The starting design is a helical minibinder of 94 residues, modelled against the biotin carboxyl carrier protein subunit of acetyl-CoA carboxylase from a Deltaproteobacteria bacterium.

Target sequence: MGADRHAWRGRNQAQRDRRRAADGRRRLSIEVEAQITGKVWKIETSPGDAVEEDDVLLIIESMKMEIPVEAPEAGRVSELRVAEGQSVEEGDVLVVLET

Starting design: MEEYIREAIRLIESAKGLSEREKELLIRYLRFLYSEAAKHDVDEEMRDDVADFLRSIARRLRAAGGDAKPARRLYRRIMIFIAKFLAAIREASQ

Every structure and binding outcome here is computed, not measured.

The binder leans mainly on helix 4. Its M79 and I82, with Y29 from helix 2, rest against target M65, while its L86, A87 and R90 gather around target M63. Binder I80 lies against target Q35 and I67. Salt bridges join binder R73 to target E53 and D54, binder R76 to target E70, and binder K84 to target E90. Each candidate makes swaps in the working design, meaning the best binder so far.

The first candidate is K69I+I80A, both in helix 4. K69 only grazes target E53 and D54, while I80 sits against target Q35 and I67. Grafting these swaps onto the working design greatly loosens its predicted grip. No reliable bound arrangement emerges. Lost nonpolar packing at position 80 is a plausible cause, but the swaps cannot be separated.

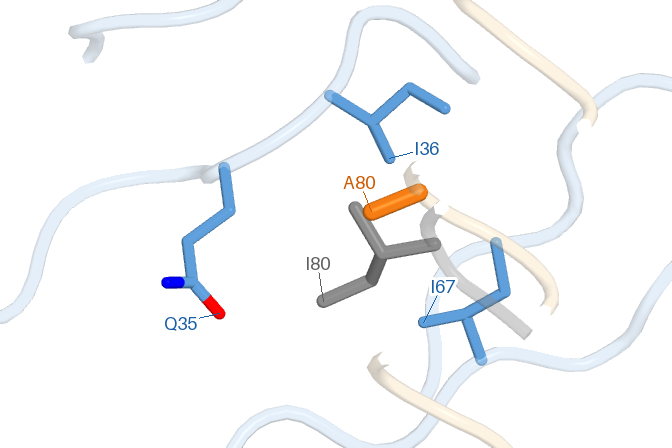
I80A laid onto the earlier pose near target Q35, I36 and I67, with the old side chain gray, the new one orange and target residues blue. Only one of the repeated predictions is pictured each time, with dashes for its possible hydrogen bonds; the text goes by what most predictions agree on, which may be fewer bonds.

Y29E+M79H replaces two residues that touch target M65. Its modelled affinity appears far lower than the working design's, and its placement is uncertain. Polar groups may make poor neighbours for the greasy methionine.

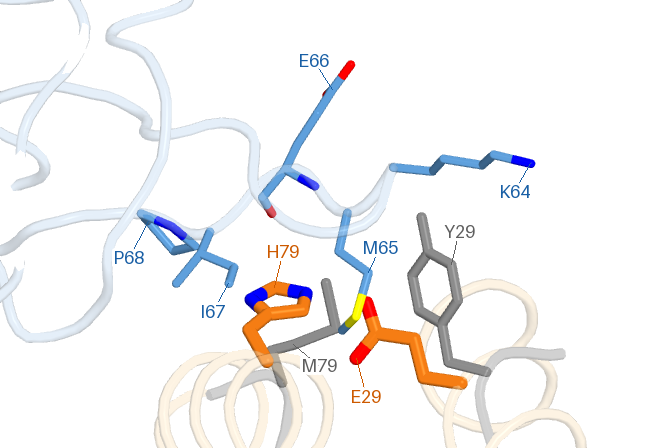
M79H and Y29E laid onto the earlier pose, with target K64 through P68.

R73K+A83R+L86V alters helix 4. R73 pairs with target E53 and D54, A83 lightly brushes target I36, S62, M63, M65 and I67, and L86 contacts target M63. This variant is predicted to be a much weaker binder, with no dependable pose. A83 is so closely surrounded that arginine may not fit, though the other swaps could contribute.

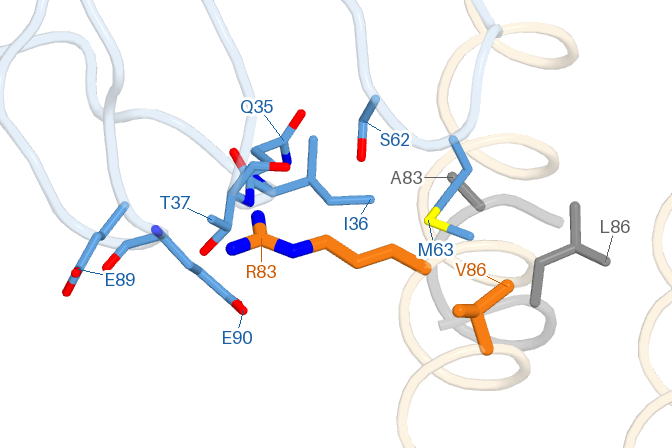
A83R and L86V laid onto the earlier pose, near target I36, S62 and M63.

In R47H+A87M, R47 of helix 3 has no lasting target contact, and A87 touches target M63. The computed verdict is improved binding, and both swaps enter the working design. H47 makes no steady contact, while M87 reaches target I36 and T37 as well as M63. The longer, flexible side chain probably covers more nonpolar surface, although its effect is not isolated.

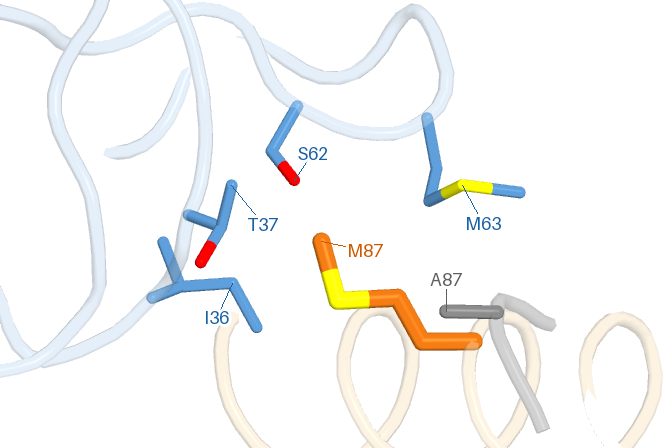
A87M beside target I36, T37, S62 and M63.

A15S changes a loop residue that does not engage the target. The variant shows better predicted binding, so S15 is kept. Serine does not engage the target either, and the contacts leave the gain unexplained.

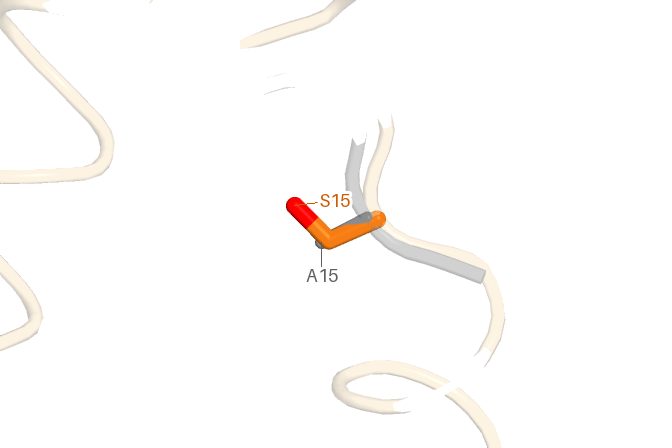
A15S, with the old binder laid onto the new pose and no target residue near enough to draw.

Next comes V50A+M79A+I89V. M79 lies against target M65, while V50 in helix 3 and I89 in helix 4 have no regular target partner. The variant is expected to gain a great deal of affinity, and all three swaps are carried forward. The binder shifts, and A79 now meets target I67. On helix 3, H47 hydrogen-bonds to the backbone of target M63, and D48 forms a salt bridge with target K64. Binder Y29 leaves target M65, and binder R73 releases target E53. A smaller residue at 79 may let helix 3 settle against the target, but the credit belongs to the set.

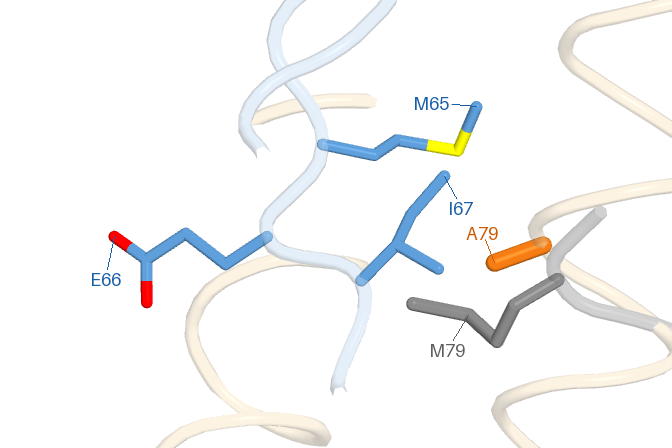
M79A beside target M65, E66 and I67.

A51G+R73K+R90N changes residues that touch target K64, D54 and M63, respectively. Adding these swaps loosens the modelled grip considerably. K73 keeps the salt bridge, but G51 only skims target K64 and N90 loses target M63. The backbone hydrogen bonds made by binder H47 and K69 also go. Reduced packing is a likely cost, and glycine may destabilize helix 3.

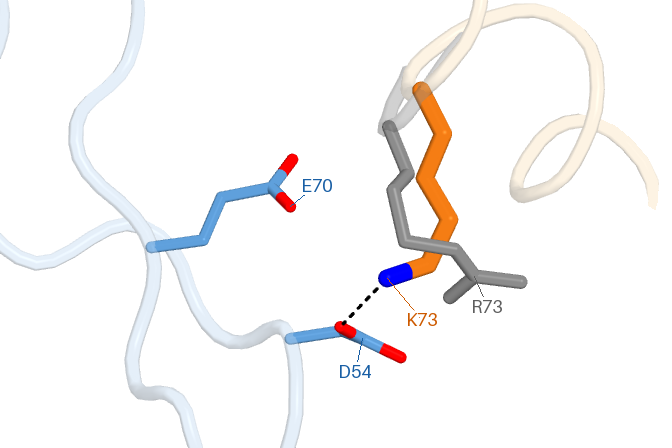
R73K with target D54 and E70.

In D48R+I82V, D48 pairs with target K64 and I82 rests on target M65. Predicted affinity comes out far below the working design's. V82 still reaches M65, but R48 has no stable partner, and the binder shifts so that its R21 and Y29 meet target E66. Placing a positive charge opposite a lysine plausibly repels it, though the valine may also matter.

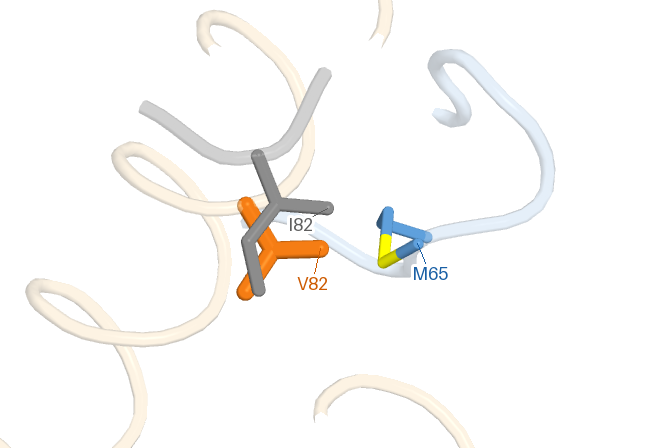
I82V beside target M65.

A68E changes a loop residue with no persistent target contact. It yields a much weaker binder in the model. E68 makes no contact either, yet the pose shifts: binder R21 and Y29 engage target E66, while binder H47 and D48 let go of target M63 and K64. Local contacts do not explain why.

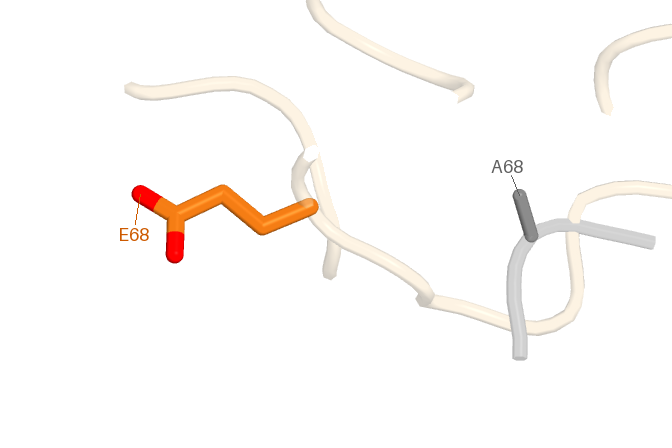
A68E, with the old binder laid onto the new pose and no target residue within drawing range.

R10G+L25R+A38L alters helices 1 and 2, at positions with no steady hold on the target. The prediction is weakened binding. The new residues also stay off the target, but binder H47 and D48 lose their partners as binder Y29 returns to target M65. An indirect effect on helix packing is possible.

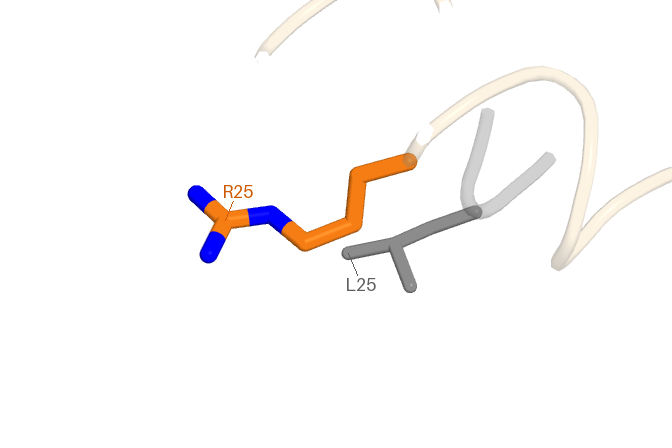
L25R, with the old binder laid onto the new pose and no target residue close enough to show.

Consider R62N+R76K+M87S. R62 in helix 3 contacts target I59 and E66; R76 contacts target Q35, P68 and E70; M87 covers target I36, T37 and M63. The variant shows far poorer computed binding. K76 preserves its partners, but N62 loses the salt bridge to target E66 and S87 scarcely reaches target M63. These two short polar side chains are therefore the likelier causes.

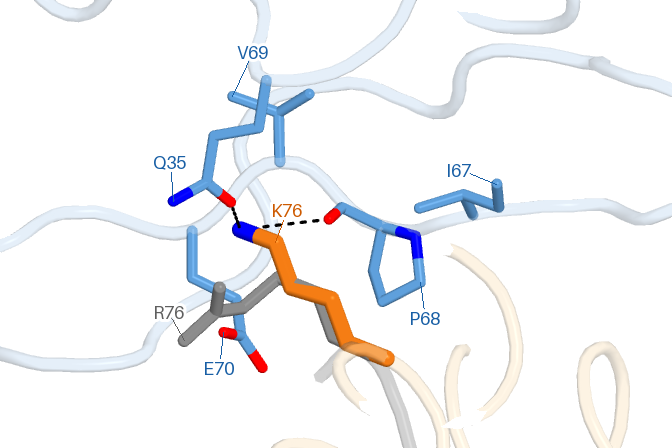
R76K with target Q35, P68 and E70.

I82V now appears alone, trimming a side chain that lies against target M65. The variant is expected to lose much of its affinity. V82 still touches M65, but binder H47 loses its hydrogen bond, and binder D48 and A51 stop packing against target K64. One methyl group apparently helps seat the neighbouring helix. The earlier D48R+I82V result thus cannot be blamed on charge reversal alone.

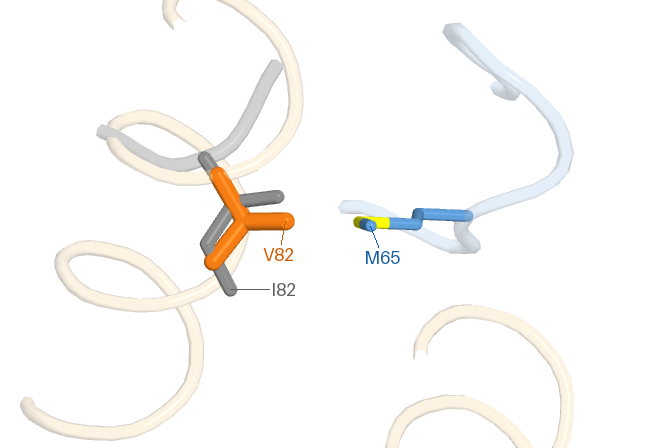
I82V with target M65.

R90E reverses the charge of a helix 4 residue lying along target M63. This swap sharply loosens the predicted grip. The glutamate hardly touches M63, and binder H47 and D48 disengage. Arginine's long nonpolar stem probably shelters the methionine in a way that neither glutamate nor the earlier asparagine can.

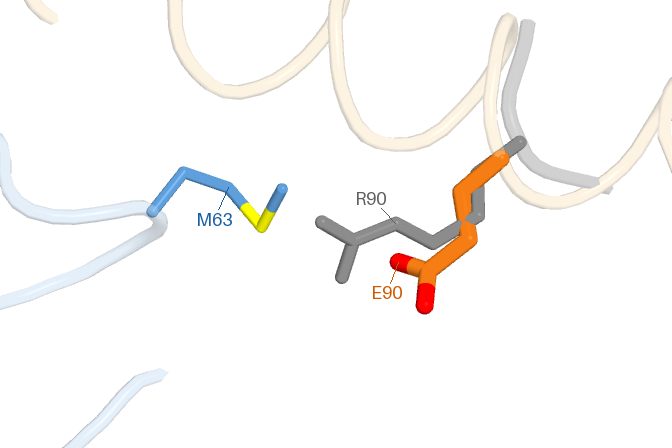
R90E beside target M63.

In L54N+R59Y+I80V, helix 3 residues L54 and R59 contact target M65 and E66, respectively, and I80 spans target Q35 and I67. Computed affinity appears far lower. N54 and Y59 make no lasting contact, and V80 keeps only target Q35. Lost nonpolar packing and the missing salt bridge from position 59 may both contribute.

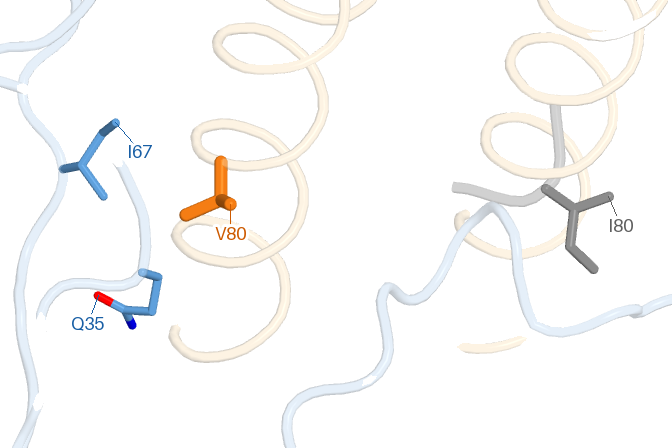
I80V with target Q35 and I67, the old binder laid onto the new pose.

F32S+D49N changes residues in helices 2 and 3 that have no regular target partner. The result is predicted to be a much weaker binder. Neither new residue engages the target, but the pose shifts, bringing binder R21 and Y29 to target E66 and breaking the contacts of binder H47 and D48. Removing phenylalanine might disturb the binder's own packing, though the contacts cannot establish this.

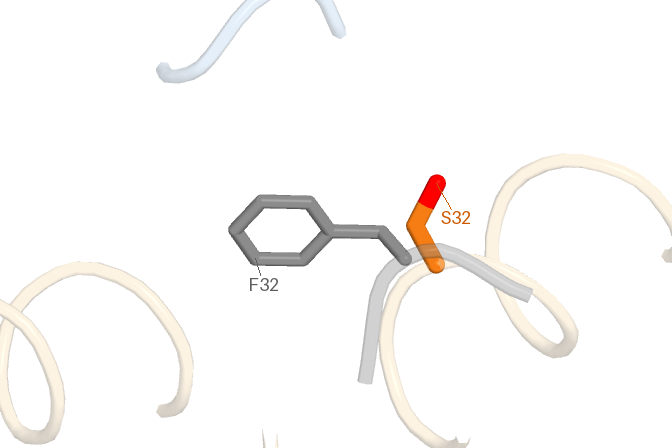
F32S, with the old binder laid onto the new pose and no target residue near enough to appear.

In I9V+A38L+H47S, only H47 holds the target, through the backbone of M63; the others lie in helices 1 and 2. The computed verdict is greatly weakened binding. S47 touches target K64 instead, and that lysine trades its salt bridge with binder D48 for one with binder E44. Serine may be too short for histidine's hydrogen bond, although it is not tested alone.

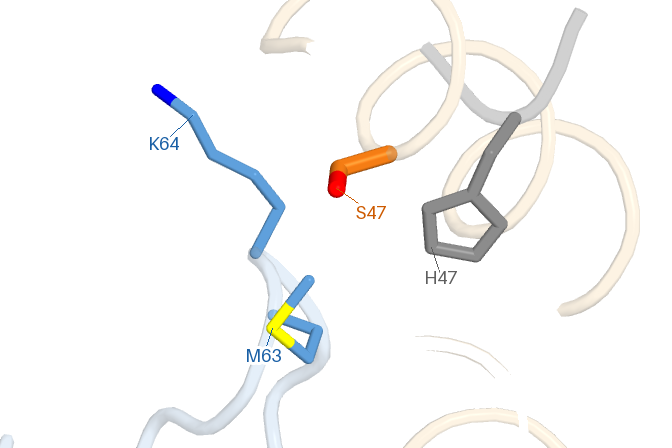
H47S with target M63 and K64.

In D48N+A58G+L86G, D48 pairs with target K64, A58 grazes target E66 and L86 rests on target M63. The variant shows much poorer predicted binding. Neutral N48 touches K64 without a salt bridge, G58 loses contact, and G86 barely reaches M63. Lost charge pairing, lost packing and glycines within helices are all plausible costs.

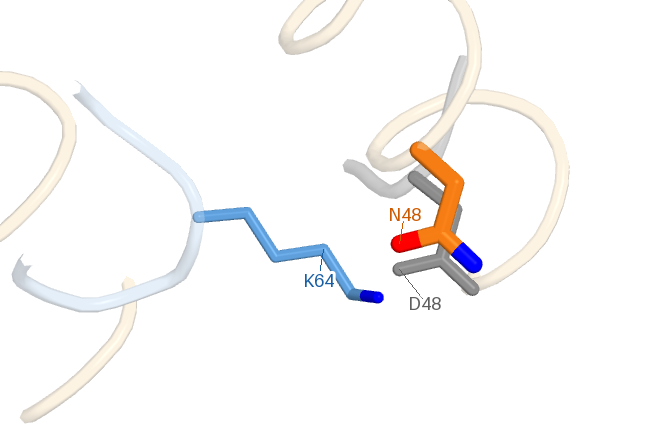
D48N beside target K64.

The best design overall is A15S+R47H+V50A+M79A+A87M+I89V. It is predicted to bind far better than the start, with a confidently modelled interface.

Final design: MEEYIREAIRLIESSKGLSEREKELLIRYLRFLYSEAAKHDVDEEMHDDAADFLRSIARRLRAAGGDAKPARRLYRRIAIFIAKFLMAVREASQ

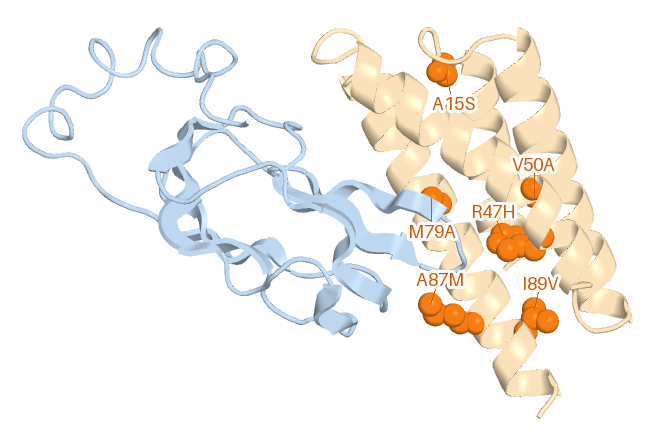
The whole final complex, with the target pale blue, the binder pale orange and side chains that differ from the start as orange spheres.

Against this target, the predictions favor a binder that lays helices 3 and 4 around target M63 through P68. Helix 4 supplies most of the nonpolar packing: I80 against target I67, I82 against target M65, and L86, M87 and the stem of R90 around target M63. Small alanines suit binder positions 79 and 83. On helix 3, the favored arrangement has H47 bonding to the target backbone, acidic D48 facing target K64, L54 on target M65, and basic R59 and R62 facing target E66. Binder K69, R72, R73, R76 and K84 supply positive charge for the target's other acidic residues.

Single swaps argue most directly against shortening binder I82 or placing glutamate at binder positions 68 or 90. Combined swaps suggest also avoiding bulk at 83, glycine in the helices, and short or polar replacements for the nonpolar contacts. Positions away from the interface need care too, since changes there often cost helix 3 its predicted hold on target M63 and K64.